Student: The target is the conjugal transfer protein TrbN from Acidithiobacillus.

Target sequence: MMPVSLPITPVHRLCVAAAAARYHEPVWLLYGILATEGTRPGQIVRDGNGSYDMGPMGINSIWLPALSLLGITRAEVLDDGCQNVAIGAWILARKLQGHQLPQSAFTHPRAFWRHVGDYNSATPHWNHQYRQRVDLAAQRQYFVALGGH

Starting binder sequence: MKINEKKLKKEFKELEKILEDNPNASKSDIFFIKGGIKRMAKKAKKGDKDAKEILKYLIKIKKKLLKRI

Here is the predicted structure of the unmutated complex.
């Protein structure tokens, strides 16, 4: 299910749709994460422990060695919004552990949302905060598209 | 046996650990690895010797992942 009026995002909506299709993920979930991260291509958010998050999907720098072996440079992660979303969708798929189908939020909601929280942290406190922010952000985008009542 | 080969072997062991840590993600990992294989094959055609070596390891990893699904 997609919003009637797509949100303004620094990533081309076709790239978001392609990433969602490639990893069998709900498009609304990717938009929820993008809105929750709230960052642009080229933007870095430091974590205070020497690592940092890159670009629209908040890709953590810990992934850079693995991505380099796959031919993906730091500059691509940071500056290429479409590549960033594709990488984030892959990382999300790893966290969802088979619960990426659109109906999973309704059939297995506890597992689905815990795994969404795992995108940010396995630590229960941060996981719980993150999943709530993503859920709210996704709902707000659909309410805006449906007329904002 | 260059310094780069030893470093590459270590980095690939780390990648394999990441991929083996979550067997439920094998299908998604295969899609992602295929993209890496394509990028490294393109670089190898242009004569990038590191890409040729990396490609060998990525193909091995893809085969391992395929056996798990």

Tutor: All structures and binding outcomes here are computed predictions, not measurements.

Student: Would Leu15Phe, in the binder's first helix, help or hurt the interaction?

Tutor: It is predicted to help. Leu15 rests against target Leu69 alone, whereas phenylalanine also reaches Ala66 and Leu70. The broad ring probably covers more of this hydrophobic patch. This becomes the working design.

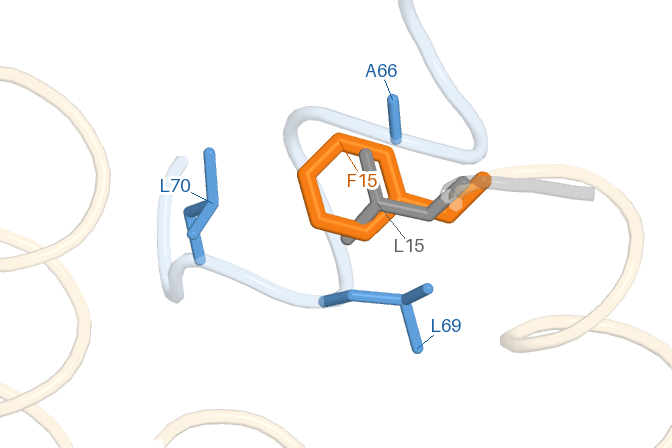
Leu15Phe beside target Ala66, Leu69 and Leu70, with the old side chain gray, the new one orange and target residues blue. Here and below, any dashes link polar atoms that lie close in one sampled model; the description keeps to bonds found in a majority of the models.

Student: Do Phe12Gly, Phe15Glu and Leu19Ile, all in the first helix, weaken or strengthen the association?

Tutor: They weaken it greatly in the prediction, leaving no reliable placement of the binder. Both phenylalanines lie against target Leu69, while Leu19 only grazes target Arg94. Removing one ring and replacing the other with a charge probably strips the hydrophobic patch of its cover, though the substitutions cannot be judged separately.

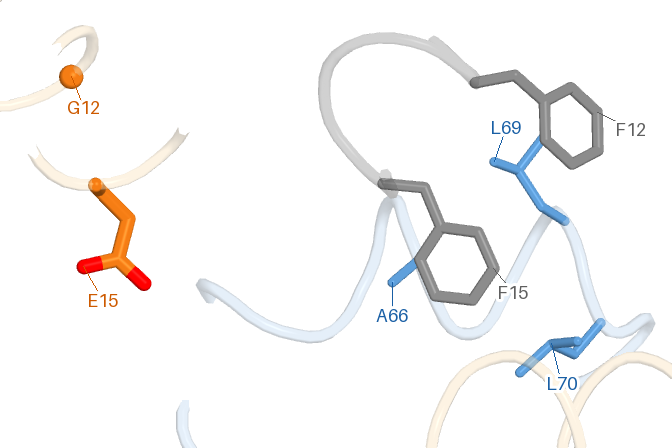
Phe15Glu and Phe12Gly laid onto the earlier design's pose, with target Ala66, Leu69 and Leu70.

Student: In which direction does binding move with Leu19Tyr alone?

Tutor: Sharply downward, as modelled. Where leucine brushes target Arg94, tyrosine also brushes Leu70 and Trp90, without settling against any of them. The binder shifts, and its Glu11 loses target Leu69. The larger ring may not fit at this edge of the interface.

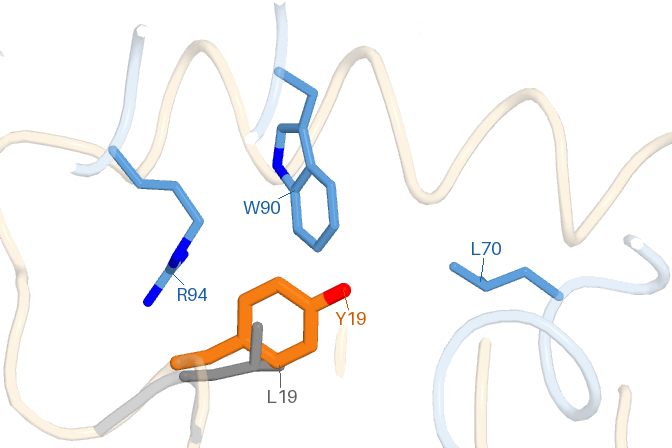
Leu19Tyr with target Leu70, Trp90 and Arg94.

Student: With Asn24Met, Lys27His and Ile33Met in the second helix, would the binder hold on more firmly?

Tutor: No, it is expected to hold far less firmly. Position 24 gives up target Gln97, and position 27 has no stable partner either way. The binder shifts, with position 33 moving from target Leu70 to Tyr142. Branched isoleucine may seat the helix better than flexible methionine, but that substitution is not isolated.

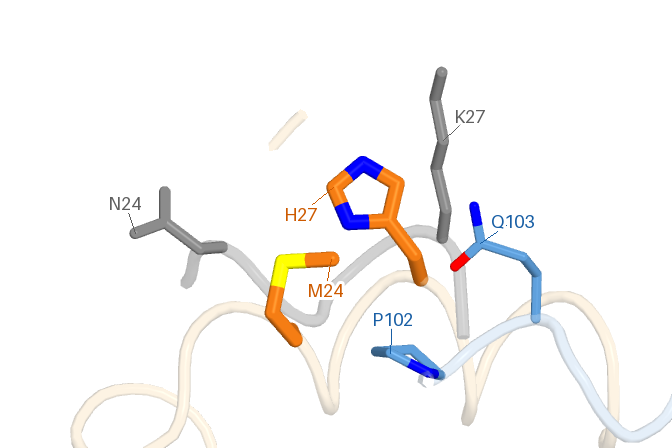
Asn24Met and Lys27His near target Pro102 and Gln103, with the old binder laid onto the new pose.

Student: Do Asn24His and Phe32Tyr damage binding?

Tutor: They do; predicted binding suffers badly. Binder position 24 moves from target Gln97 to Gly98. Phe32 nestles among target Leu67, Leu70, Ile72, Ile87 and Trp90; tyrosine loses Leu67, picks up Tyr23 and hydrogen bonds to the backbone of Ala86 and Ile87.

The binder's Ile18 and Asn22 gain contacts around target Arg94, but its Glu11 and Leu58 lose target Leu69 and Leu70, respectively. Accommodating a hydroxyl in this greasy pocket may cost more than the new bonds repay, although His24 could share the blame.

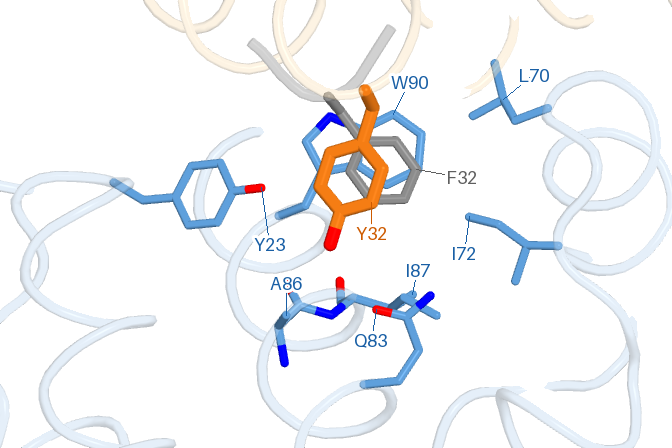
Phe32Tyr among target Tyr23, Leu70, Ile72, Ala86, Ile87 and Trp90.

Student: Imagine the working design with Ser28Asp and Met40Val, both in the second helix. How would its affinity compare?

Tutor: Its predicted affinity is higher. Aspartate keeps serine's contact with target Tyr23 and adds Ala93. Met40 only skims the target from Ser68 to Gly71, whereas compact valine sits properly against Leu70. Either closer fit could explain the gain, and both substitutions join the working design.

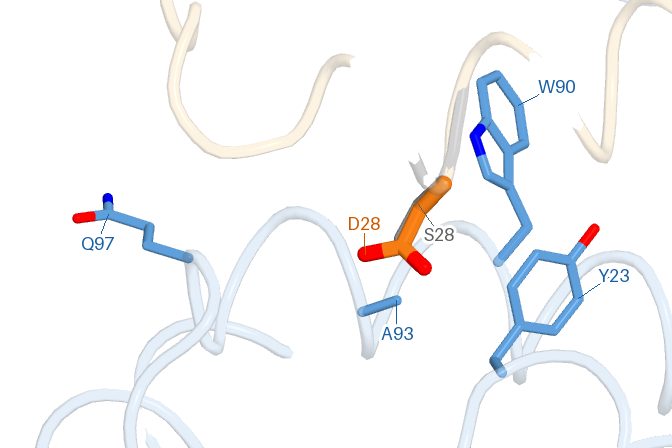
Ser28Asp with target Tyr23, Trp90, Ala93 and Gln97.

Student: Would Asn22Leu, in the loop between the first two helices, help or hurt when paired with Arg39Trp in the second?

Tutor: The pair is predicted to hurt severely. Asn22 hydrogen bonds to the backbone of target Arg94 and touches Gln97; leucine's side chain cannot make that bond and finds no lasting partner. Position 39 leaves target Ile72 for Ser51, Ser61 and Ile62. The binder adopts another pose altogether, so these contacts replace the original arrangement.

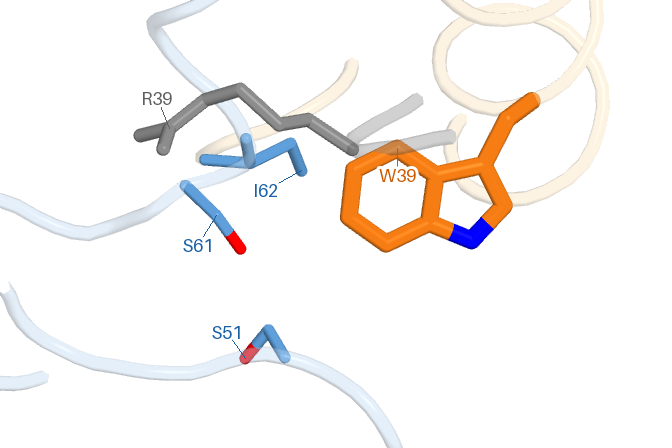
Arg39Trp with target Ser51, Ser61 and Ile62, the old binder laid onto the new pose.

Student: Do Phe12Met, Phe31Ala and Gly35Asp weaken or strengthen the association?

Tutor: They strengthen it, according to the prediction. Met12 keeps the contact with target Leu69. In the second helix, Ala31 retains the hydrogen bond to target Arg22, which uses the binder's backbone and needs no ring. A turn further along, Asp35 forms a salt bridge with that arginine, where glycine had no steady contact. This charge pairing is a plausible source of the gain, though it is not tested alone. All three enter the working design.

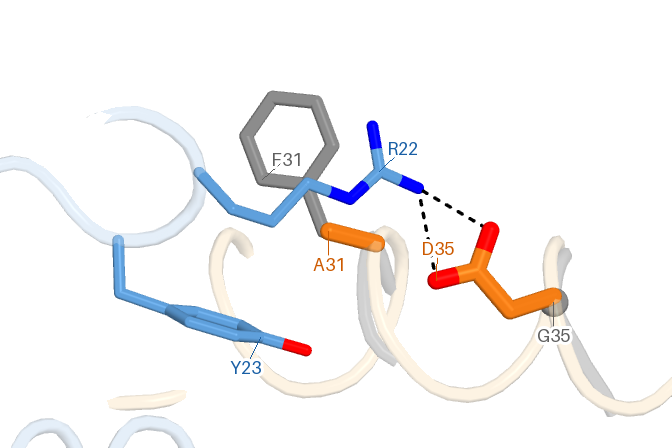
Phe31Ala and Gly35Asp with target Arg22 and Tyr23.

Student: Which way does binding move with Leu8Ile, early in the first helix?

Tutor: Predicted binding stays about level. Leucine's faint touch on target Leu69 disappears, as does binder Phe15's contact with that residue. Position 8 seems peripheral enough to tolerate this change of shape. The working design keeps leucine.

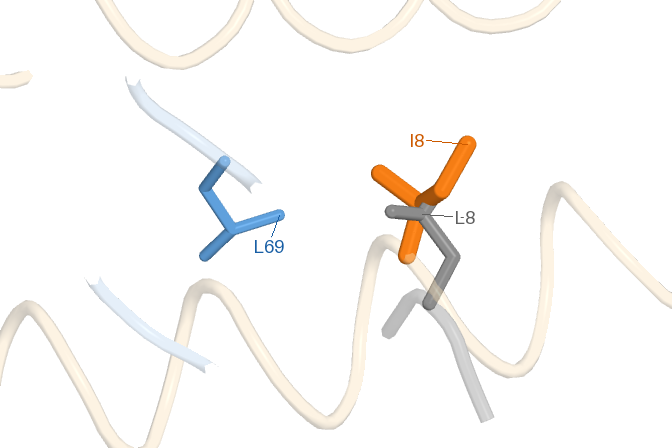
Leu8Ile near target Leu69.

Student: Would Met12Tyr, Phe32Tyr and Lys43Glu give a firmer hold?

Tutor: No, the predicted hold is much looser, with no trustworthy pose. In the working design, Met12 covers target Leu69, Phe32 fills the hydrophobic pocket, and Lys43 lightly touches target Gly71 and Thr73. Tyr32 again appears in a poor variant, which adds suspicion about its hydroxyl without isolating it.

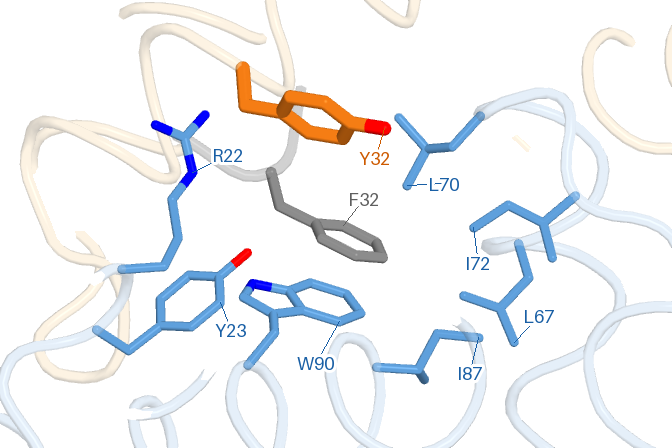
Phe32Tyr laid onto the earlier design's pose, with target Leu67, Leu70, Ile72, Ile87 and Trp90.

Student: Does Val40Leu, together with Ile54Tyr in the third helix, damage binding?

Tutor: It does, heavily, in the model. Leu40 keeps target Leu70 and adds Gly71, while Tyr54 touches target Leu69 as isoleucine did. However, the binder shifts and its Arg39 loses Gly71. Both replacements are larger, so crowding against this stretch of the target is a reasonable guess.

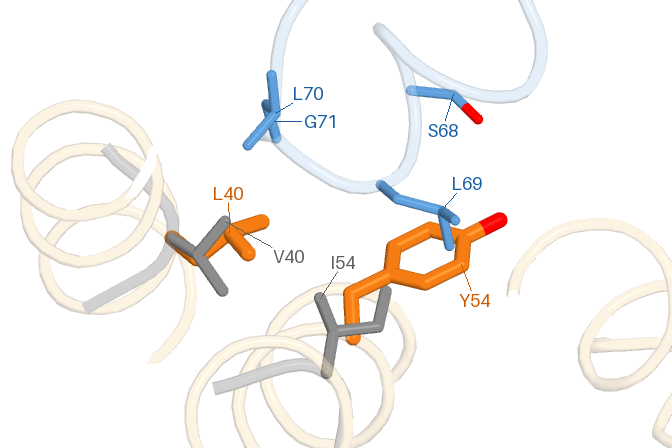
Val40Leu and Ile54Tyr with target Ser68, Leu69, Leu70 and Gly71.

Student: How would a version with Leu8Gly and Arg39Pro compare in affinity?

Tutor: Its expected affinity is far lower, and no dependable pose emerges. Leu8 hardly reaches target Leu69, but Arg39 now hydrogen bonds to the backbone of target Leu70 and lies along Gly71 and Ile72. Proline cannot reproduce that reach. Glycine and proline also tend to destabilize helices, so the binder's fold may suffer.

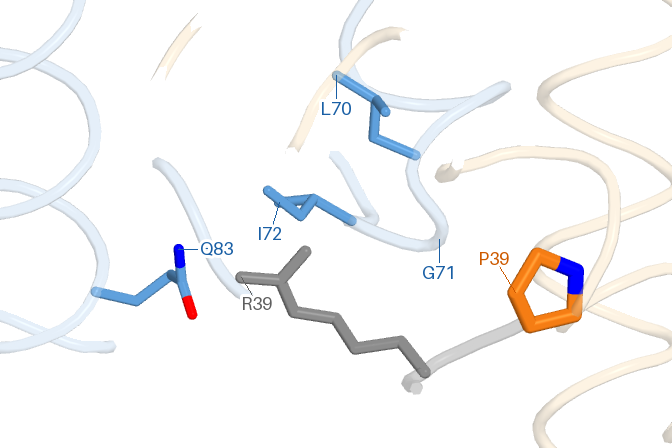
Arg39Pro laid onto the earlier design's pose, with target Leu70, Gly71, Ile72 and Gln83.

Student: Would Glu11Lys, Ala25Tyr and Arg39Asn help or hurt?

Tutor: They hurt greatly in the prediction. Position 11 loses its current partner, target Pro65, and position 39 loses its hold on target Leu70, Gly71 and Ile72. Ala25 sits against target Arg94, but Tyr25 hydrogen bonds to the backbone of Ser68, Leu69 and Gly71, with the binder docked differently. Tyrosine may be too bulky for alanine's place, and asparagine too short for arginine's.

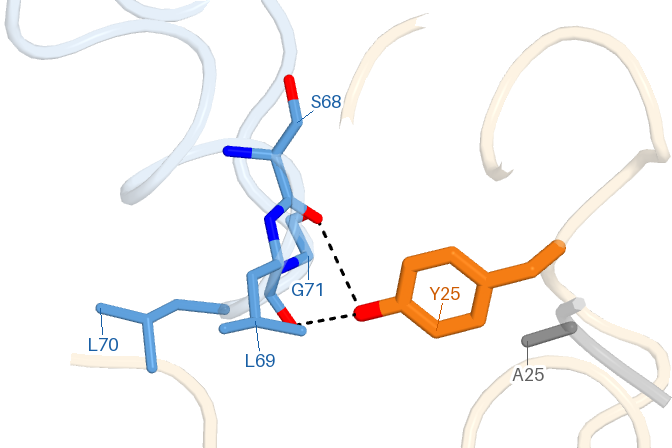
Ala25Tyr with target Ser68, Leu69, Leu70 and Gly71, the old binder laid onto the new pose.

Student: Do Phe15Leu, Ala25Val and Arg39Ser weaken or strengthen the association?

Tutor: The computed association is much weaker, with no convincing placement. Leu15 undoes the earlier gain over target Ala66 and Leu70, valine adds bulk beside target Arg94, and serine lacks arginine's reach toward target Gly71 and Ile72. Only the leucine and phenylalanine comparison has separate evidence behind it.

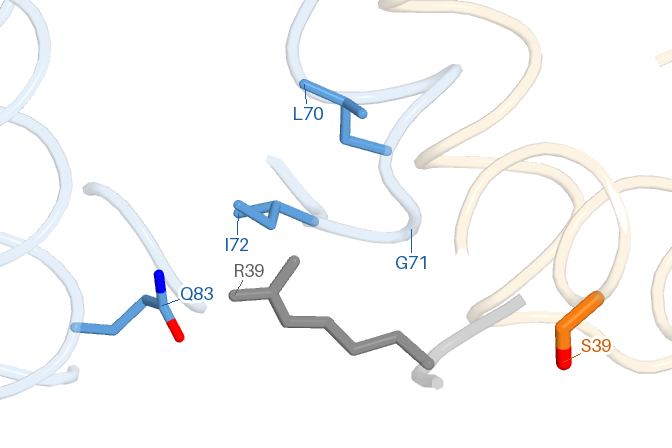
Arg39Ser laid onto the earlier design's pose, with target Leu70, Gly71, Ile72 and Gln83.

Student: In which direction do Ala25Lys, Ala31Leu and Val40Ala move binding?

Tutor: Steeply downward, by prediction. Lys25 keeps target Arg94 and adds Gln97, while Leu31 keeps the backbone bond and leans on target Arg22 and Tyr23. Binder Glu11 and Tyr57 also gain target Ser68 and Leu69, respectively.

Against that, Ala40 no longer reaches target Leu70, binder Asn22 loses its bond to Arg94, and binder Asn24 loses Gln97. Lysine beside a positive arginine may disturb this end of the interface, while alanine may leave a gap at the other.

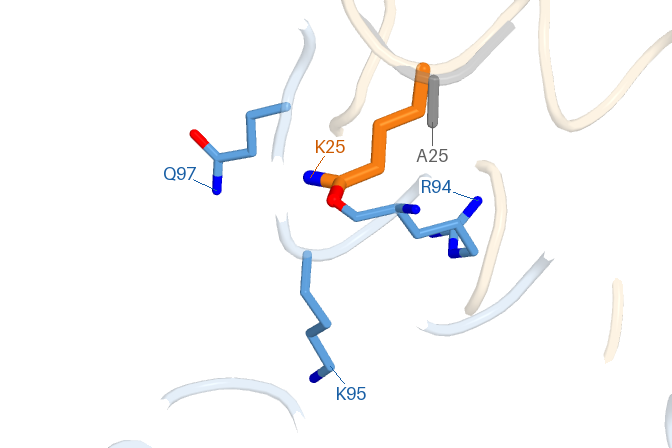
Ala25Lys with target Arg94, Lys95 and Gln97.

Student: With Glu11Arg and Asp28Leu, would the binder hold more firmly?

Tutor: No, about as firmly as before in the model. Arg11 keeps target Pro65, adds Leu69 and hydrogen bonds to Ser68. Leu28 touches target Tyr23 and Ala93 just as aspartate does, while binder Asn24 loses target Gln97. Position 28 apparently needs no negative charge, although opposing effects could cancel. Neither substitution is kept.

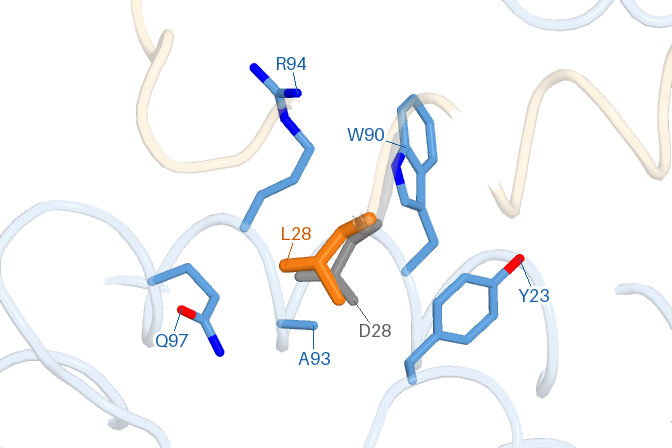
Asp28Leu with target Tyr23, Trp90, Ala93, Arg94 and Gln97.

Student: Do Asn22Asp, Asn24Gln and Asp29Trp damage binding?

Tutor: They do; predicted binding falls drastically, with no credible pose. Asp22 lacks the side-chain donor that asparagine can offer the backbone of target Arg94, and Gln24 lengthens the residue facing target Gln97. In the second helix, Asp29 hydrogen bonds to target Trp90 and forms a salt bridge with Arg94, roles a bulky, uncharged tryptophan cannot take over. Disrupting this polar cluster is the likely cause.

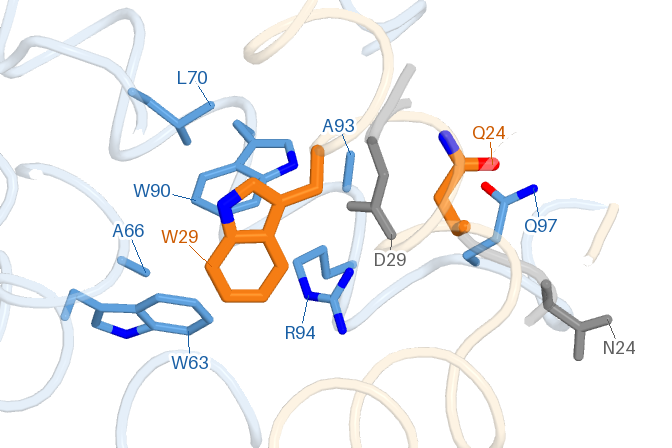
Asp29Trp and Asn24Gln laid onto the earlier design's pose, with target Trp90, Ala93, Arg94 and Gln97.

Student: Which design comes out best overall?

Tutor: The working design carrying Phe12Met, Leu15Phe, Ser28Asp, Phe31Ala, Gly35Asp and Met40Val. Its predicted binding is far better than the starting binder's, and its interface is modelled with confidence.

Final sequence: MKINEKKLKKEMKEFEKILEDNPNASKDDIAFIKDGIKRVAKKAKKGDKDAKEILKYLIKIKKKLLKRI

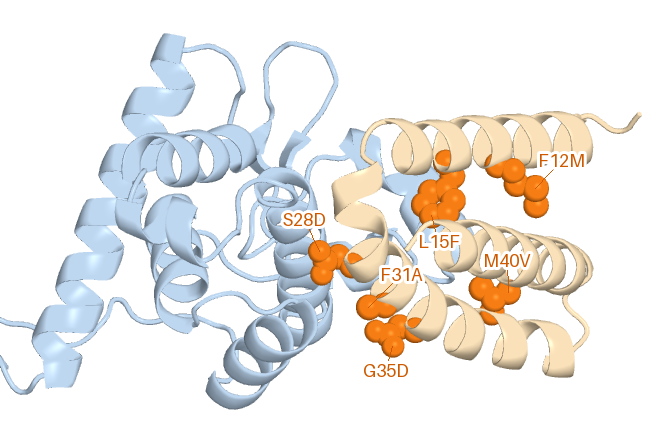
The final complex, with the target pale blue, the binder pale orange and side chains that differ from the start as orange spheres.

Student: What does this target want from a binder?

Tutor: The predictions favor a fitted hydrophobic center with polar anchors around it. Binder Phe32 fills the pocket lined by target Leu67, Leu70, Ile72, Ile87 and Trp90. Phe15, the only gain shown in isolation, covers target Ala66, Leu69 and Leu70, supported by medium-sized nonpolar side chains at binder positions 12, 40, 54 and 58. Binder Ile18 adds packing against target Trp63.

Around that center, they favor acidic binder residues at 29 and 35, facing target Arg94 and Arg22. They also favor hydrogen bond donors that reach the target's backbone, Asn22 at Arg94 and the long Arg39 at Leu70, with a small alanine at binder position 25. Binder positions 8, 11 and 28 tolerate some variation.

They disfavor tyrosine at binder position 19 and, less certainly because the substitutions come in groups, a hydroxyl at 32, charge at 15, bulk at 25, replacing Arg39 and putting helix breakers in the helices. Extra contacts tend not to pay when they displace the ones that seat the binder.